Tuning a minibinder against phage lambda lysozyme

The starting design is an 85-residue minibinder whose strands lie mostly against the loops of its target, a muramidase (phage lambda lysozyme).

Target sequence: MNLRMKNRLAENAALLAHPNVAAFMKAIAVAEGGGYDFKYGALKGRREDRWRFTDTSTHPGPGIDGKTTAAGMYQITRPTWQHHGGKLGLTDFSPHTQDLIAVEILRSIGVIELVKAGDIAGAMPRAARTWAALPMGPGLCNRYPPQRYVPYNEFVSAYTAAGGQLLA

Starting binder: MIRKLLSREIERSDDDGERPKRTKSTLVFDEDDGYFIFLESASPPAGNGRAEELTREEAAEFVRERLASSPGWELLRENARRYLS

Predicted starting complex, target first:
């Protein structure tokens, strides 16, 4: 792994420690119904279902429909994992790798500084392109109707419950 | 072993000039584990899936409400009769 990748990893690890970034990622996970061992179709209340994976040496691939590859705590697809994981020199899918990739996504879509500042309404339009469960902002739907989504006030409640601070 | 009960696929254009967006919604029964699951997925690039467990009562109400209120739902009648009765 080269120096650029090591530096990028260190930057993303430091961002994970930022309370607003951690809280935003937790709110995404709640909205997506994610879990670190979930394939597509896994259910939070069912610890022993077929749609949980144990091998974290790679992305688990498709889930219940044999096609959709959204997986893990942030419902990261296999192509997204290949692309953003590759920039970090990561080839596994452990919980820590999932967290680092989610930070990399926030950086790549240009919302990381908005999130650090607590400007959640400002972050939502772009974050909602990545995660279909997210609203575009206060009083707005998601970008993928009629797919179900979390209303903005519920997203912000999860964010603040996880220790996030809103921009004053 | 995954038994489809109700499904719909919707495709729509995006004002941003991106590729058409598709949402697939499916209510299924998992025969092996004995529960109902509502599944949604969207593409591109969110590809994100949602899975929500329903009780049998919730699944039956979901079917009734969707068929009454919106077009484009395909009911798989034999499965619905078998598993929602």
């Amino acid at each position: 792994m080269n120096l650029r990748m090591k530096n990028r990893l260190a930057e993303n690890a430091a961002l994970l420690a930022h309370p607003n970034v951690a809280a935003f990622m937790k709110a995404i996970a709640v909205a997506e119904g994610g879990g670190y061992d979930f394939k597509y179709g896994a259910l939070k209340g069912r610890r022993e279902d077929r749609w949980r994976f144990t091998d974290t040496s790679t992305h688990p691939g498709p889930g219940i429909d044999g096609k959709t590859t959204a997986a893990g705590m942030y419902q990261i697809t296999r192509p997204t994992w290949q692309h953003h994981g590759g920039k970090l020199g990561l080839t596994d899918f452990s919980p820590h790798t999932q967290d680092l990739i989610a930070v990399e996504i926030l950086r790549s879509i240009g919302v990381i500084e908005l999130v650090k500042a607590g400007d959640i309404a400002g972050a939502m339009p772009r974050a909602a392109r990545t995660w279909a469960a997210l609203p575009m902002g206060p009083g707005l739907c998601n970008r993928y109707p009629p797919q179900r989504y979390v209303p903005y006030n519920e997203f912000v409640s999860a964010y603040t419950a996880a220790g996030g601070q809103l921009l004053a | 072993m995954i038994r489809k009960l109700l499904s719909r696929e919707i495709e729509r254009s995006d004002d941003d000039g991106e590729r058409p967006k598709r949402t697939k919604s499916t209510l299924v029964f998992d025969e092996d584990d004995g529960y109902f699951i509502f599944l949604e997925s969207a593409s591109p690039p969110a590809g994100n899936g949602r899975a929500e467990e329903l009780t049998r009562e919730e699944a039956a109400e979901f079917v009734r409400e969707r068929l009454a209120s919106s077009p484009g739902w395909e009911l798989l009648r034999e499965n619905a009769r078998r598993y929602l009765s």

The binder's third strand lies along the target's Tyr40 and Leu43, several of its segments meet the target loop from Tyr144 to Arg148, and its acidic side chains pair with target arginines. Every structure and outcome here is predicted by computer, with no binding measured. Each round applies swaps to the working design, the best binder so far.

1. What comes of I37V/A42L/E53N, where Ile37 and Glu53 touch target Leu43, Glu53 pairs with target Arg46, and Ala42 meets target Tyr144 and Gln147? The calculation strongly disfavors it and finds no reliable placement for the binder. Lost charge pairing or crowding by leucine could be responsible, but the swaps cannot be separated.

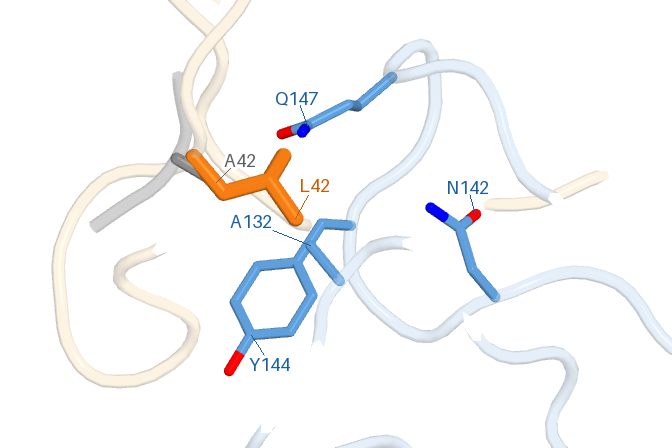
A42L is shown near target Tyr144 and Gln147, with the old side chain gray, the new one orange and target residues blue. In every panel, a dashed line is a polar contact in that particular model; some don't hold up in repeat predictions, and the text doesn't count them.

2. How does A42D/G49Y/E53D fare, changing Ala42 and Glu53 again along with Gly49, which grazes target Glu32, Tyr40, Ala70 and Gln75? It is heavily disfavored, with no dependable binding mode. Glycine may occupy a spot too tight for a ring, though either new aspartate could also contribute.

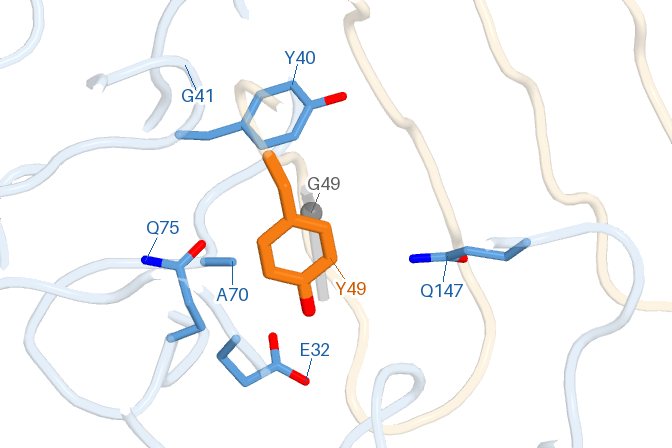
G49Y is shown among target Glu32, Tyr40, Ala70 and Gln75.

3. What about E40S/G49M, which replaces that glycine and Glu40, a residue hydrogen-bonded to target Tyr40 and Arg148 and resting on target Gln147? The pair is strongly disfavored, and the binder's position becomes uncertain. Lack of room at position 49 would fit both methionine and tyrosine, although neither is tested alone.

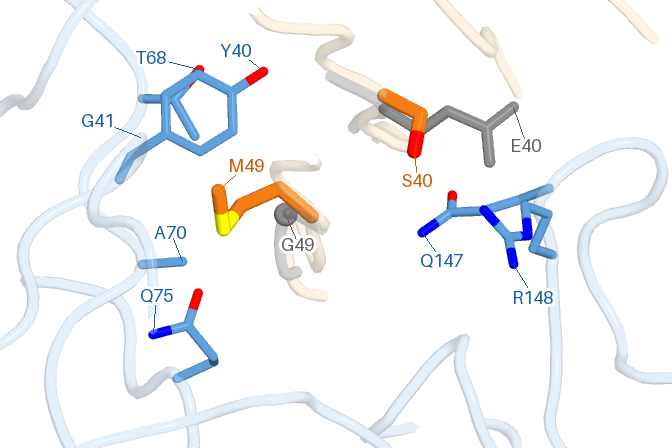
E40S/G49M appears with target Tyr40, Gln75, Gln147 and Arg148.

4. Binder Thr23 bonds to the backbone of target Tyr144 and leans on target Pro146 and Gln147, while Glu53 meets target Leu43 and Arg46, so what does T23V/E53L do? The calculation disfavors it by a wide margin and yields no trustworthy complex. Both swaps remove polar groups that had partners, a plausible cost.

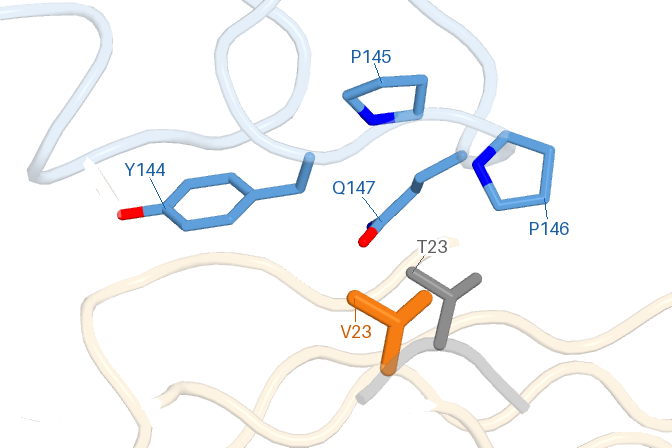
T23V is drawn beside target Tyr144, Pro145, Pro146 and Gln147.

5. What follows from D30Y/A46F/N48Q, given that Asp30 pairs with target Arg50, Ala46 touches target Tyr144, and the Asn48 backbone bonds to target Gln147? It is sharply disfavored, leaving no clear docking arrangement. Tyrosine cannot keep the salt bridge, and the larger side chains may be hard to fit together.

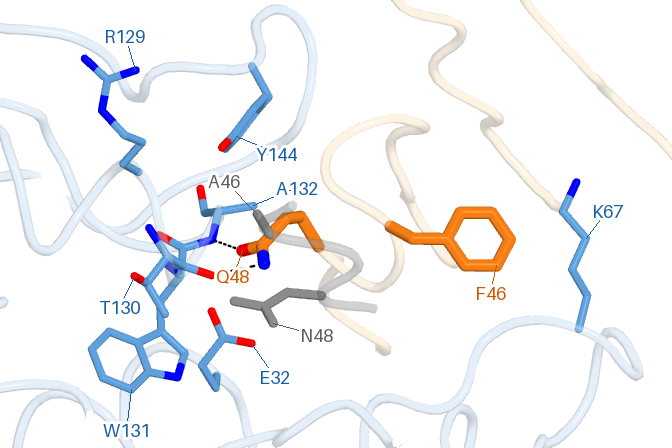
A46F/N48Q is shown with target Glu32, Thr130, Ala132 and Tyr144.

6. How is R12Y/L39W/E40D received, when Arg12 rests on target Pro145, Leu39 on target Tyr40 and Ile64, and Glu40 links target Tyr40 and Arg148? It is strongly disfavored, and the binder cannot be placed with confidence. Tryptophan may overfill the leucine's site, and aspartate has less reach than glutamate.

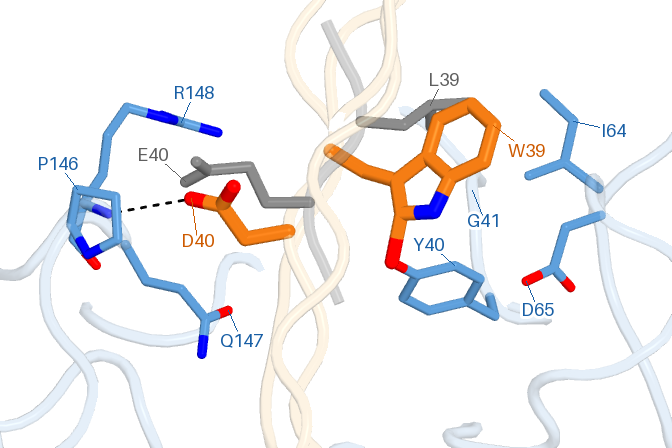
L39W/E40D appears near target Tyr40, Ile64 and Arg148.

7. What happens with E40W/A46L, which replaces the same glutamate and the alanine beside target Tyr144? The calculation is about indifferent, so the starting binder remains the working design. Trp40 keeps the backbone bond to target Tyr40 and lies against target Ala132, Tyr144 and Gln147, while Leu46 adds target Thr130. This packing may offset contacts lost elsewhere with target Pro145, Pro146 and Arg129.

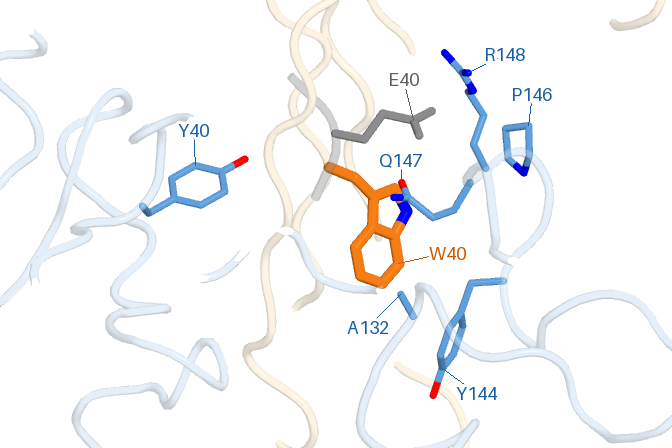
E40W is drawn with target Tyr40, Ala132, Tyr144 and Gln147.

8. Binder Tyr35 lies against target Leu43 and Arg46, and Glu52 pairs with target Arg148, so where does Y35R/E52V lead? It is heavily disfavored, with no credible bound position. Removing an acid while adding a base probably suits this arginine-rich surface poorly.

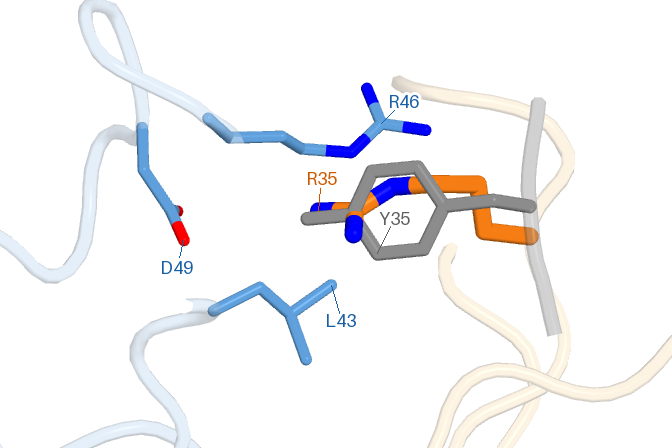
Y35R is shown beside target Leu43, Arg46 and Asp49.

9. What of T23S/Y35R/N48S, which alters that tyrosine plus the residues hydrogen-bonded to target Tyr144 and Gln147? It is favored by the calculation and becomes the working design. Ser48 bonds to target Glu32 and the backbone of target Ala132, and Ser23 keeps the bond to target Tyr144. Binder Glu18 and Glu40 gain salt bridges to target Arg129 and Arg148, respectively. Arg35 sits against the like-charged target Arg46, which loses its bridge to binder Glu53, so the new polar contacts may be outweighing a local cost.

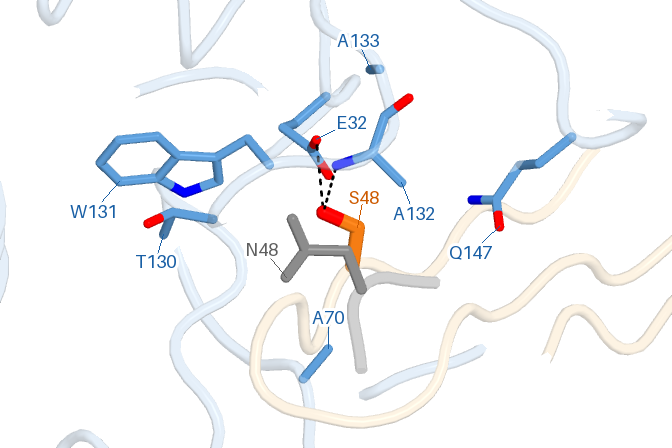
N48S appears among target Glu32, Ala132 and Gln147.

10. Does E9R/S25Q matter, when neither Glu9 nor Ser25 steadily touches the target? The result is essentially unchanged, and the pair is not kept. Arg9 finds no lasting partner and Gln25 only brushes target Pro146, which probably leaves little to gain or lose.

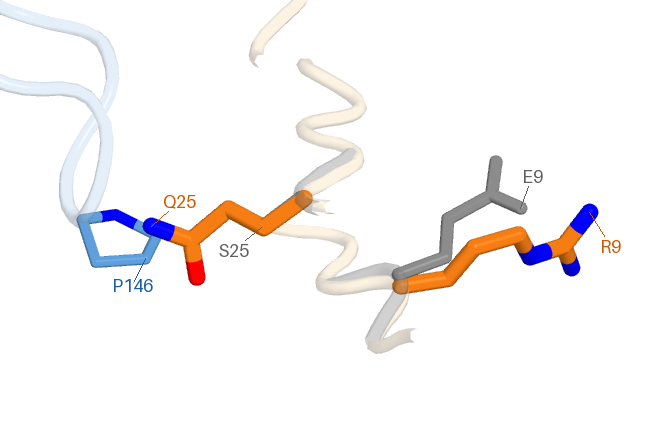
E9R/S25Q is shown with target Pro146.

11. And S25Q/D32E, which repeats the glutamine and lengthens the binder acid paired with target Arg50? The calculation favors it, and both swaps carry forward. Binder Glu32 keeps the same packing and salt bridge, and Gln25 again just skims target Pro146. The longer acid may reach more comfortably, but the contacts do not explain the gain.

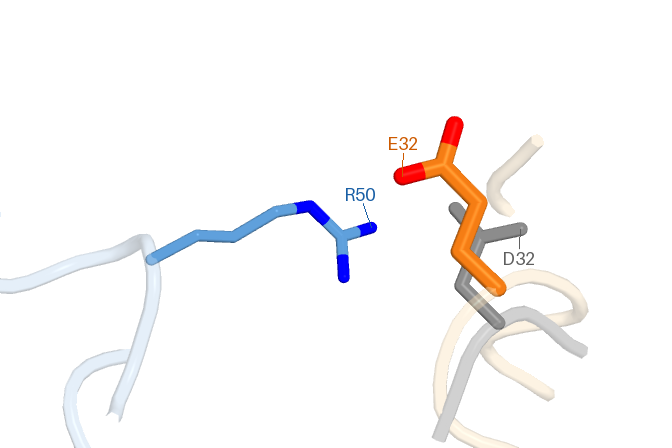
D32E is drawn beside target Arg50.

12. How does K21L/F36V/E52V do, where Lys21 touches target Arg143 and Tyr144 close to target Arg129, Phe36 has no steady target partner, and Glu52 pairs with target Arg148? It is disfavored and dropped. Leu21 stays on target Tyr144, but Val52 merely grazes target Leu43. The missing salt bridge is a suspect shared with round 8, though Val36 might also disturb the binder's fold.

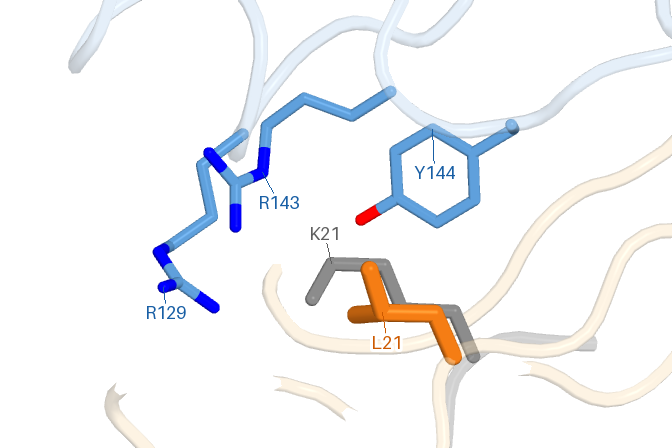
K21L appears with target Arg129, Arg143 and Tyr144.

13. What results from R12P/L39M/E40L, with Arg12 bonded to target Pro145, Leu39 against target Tyr40 and Ile64, and Glu40 now bridging to target Arg148? The calculation strongly disfavors it. Pro12 makes no steady contact, Met39 loses target Ile64, and Leu40 loses target Arg148 while keeping its backbone bond. These losses probably add up, and proline may also distort its strand.

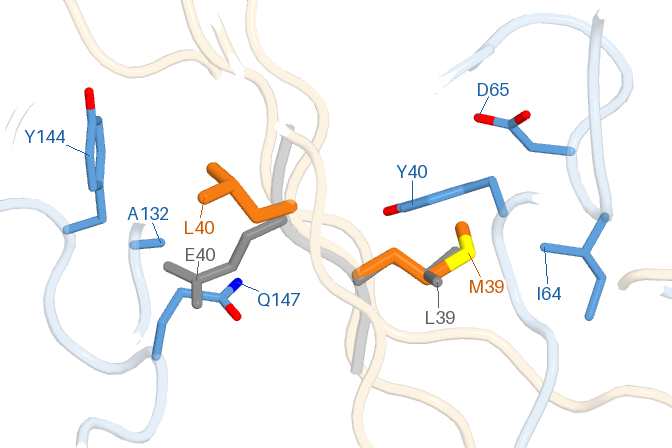
L39M/E40L is shown near target Tyr40, Ile64, Tyr144 and Gln147.

14. What does D15Y/S48Y bring, given that Asp15 hardly reaches target Arg143 and Ser48 bonds to target Glu32 and Ala132? It is disfavored, so the working design stands. Tyr15 has no stable target partner, and Tyr48 presses on target Glu32, Ala132, Ala133 and Gln147 without serine's hydrogen bonds. Bulk seems a poor substitute for those bonds, though removing an acid may also count.

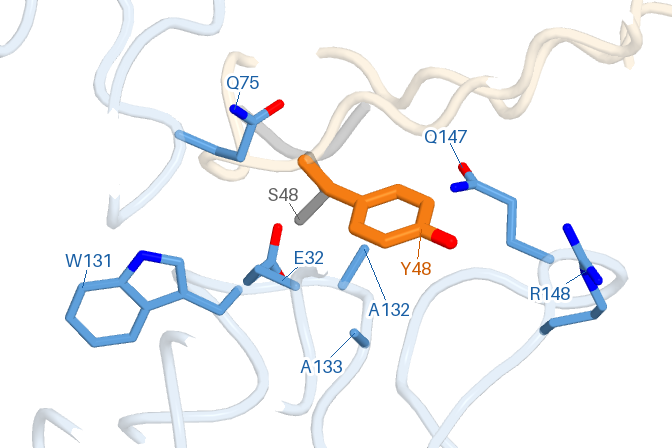
S48Y is drawn among target Glu32, Ala132, Ala133 and Gln147.

15. How does K21L/D33T/R66A compare, with Lys21 on target Arg143 and Tyr144 near target Arg129, Asp33 paired with target Arg50, and the helical Arg66 lacking steady target contact? It is favored by the calculation and kept. Leu21 retains the lysine's packing, Thr33 scarcely reaches target Arg50, and binder Asp14 gains a bridge to target Arg129. Shedding positive charge may help, but K21L also appears in disfavored round 12 and cannot take sole credit.

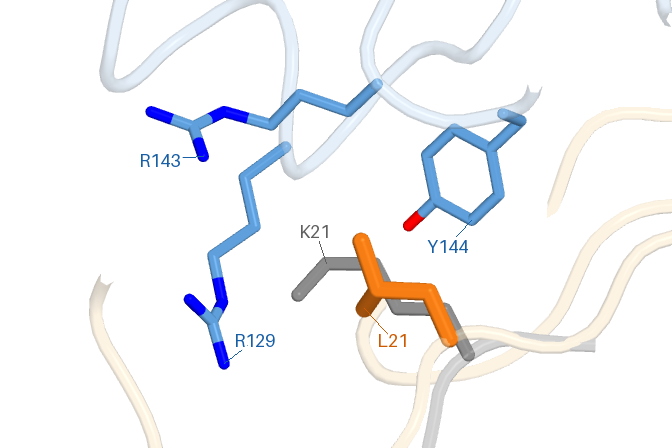
K21L is shown beside target Arg129, Arg143 and Tyr144.

The best design overall comes from round 15 and carries K21L/T23S/S25Q/D32E/D33T/Y35R/N48S/R66A. It is strongly favored over the start, and its interface is predicted with confidence.

Final binder: MIRKLLSREIERSDDDGERPLRSKQTLVFDEETGRFIFLESASPPAGSGRAEELTREEAAEFVREALASSPGWELLRENARRYLS

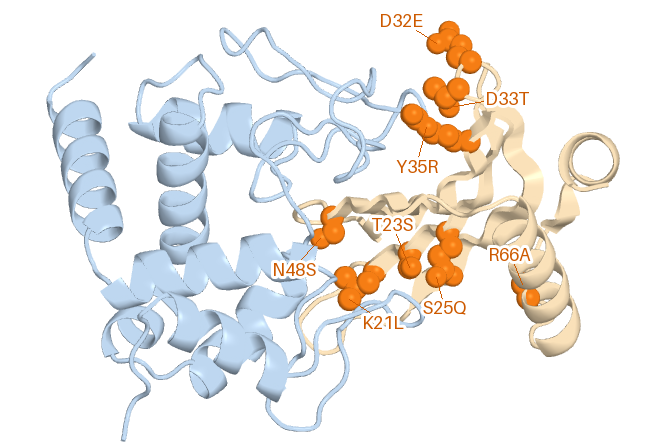
The whole final complex shows the target in pale blue, the binder in pale orange and the side chains that differ from the start as orange spheres.

What does this target want from a binder? The predictions favor acids facing its arginines: binder Asp14 at Arg129, Asp16 at Arg143, Asp30 and Glu32 at Arg50, Glu40 and Glu52 at Arg148, and Glu53 at Arg46, a bridge present again in the final model. Alongside these, they favor modest hydrophobic side chains, with binder Ile37 on target Leu43, Leu39 on target Tyr40 and Ile64, and Leu21 and Ala42 on target Tyr144. Small hydrogen-bonding residues appear to suit binder positions 23 and 48, and glycine suits 49, where its backbone bonds to target Gln75.

The predictions argue against combinations that enlarge binder positions 39, 42, 48 or 49, or that replace Glu52 or Glu53. The charge preference has exceptions, since Trp40, Arg35 and Thr33 are each tolerated in some company. Because the swaps all come in groups, these preferences are inferences about individual positions.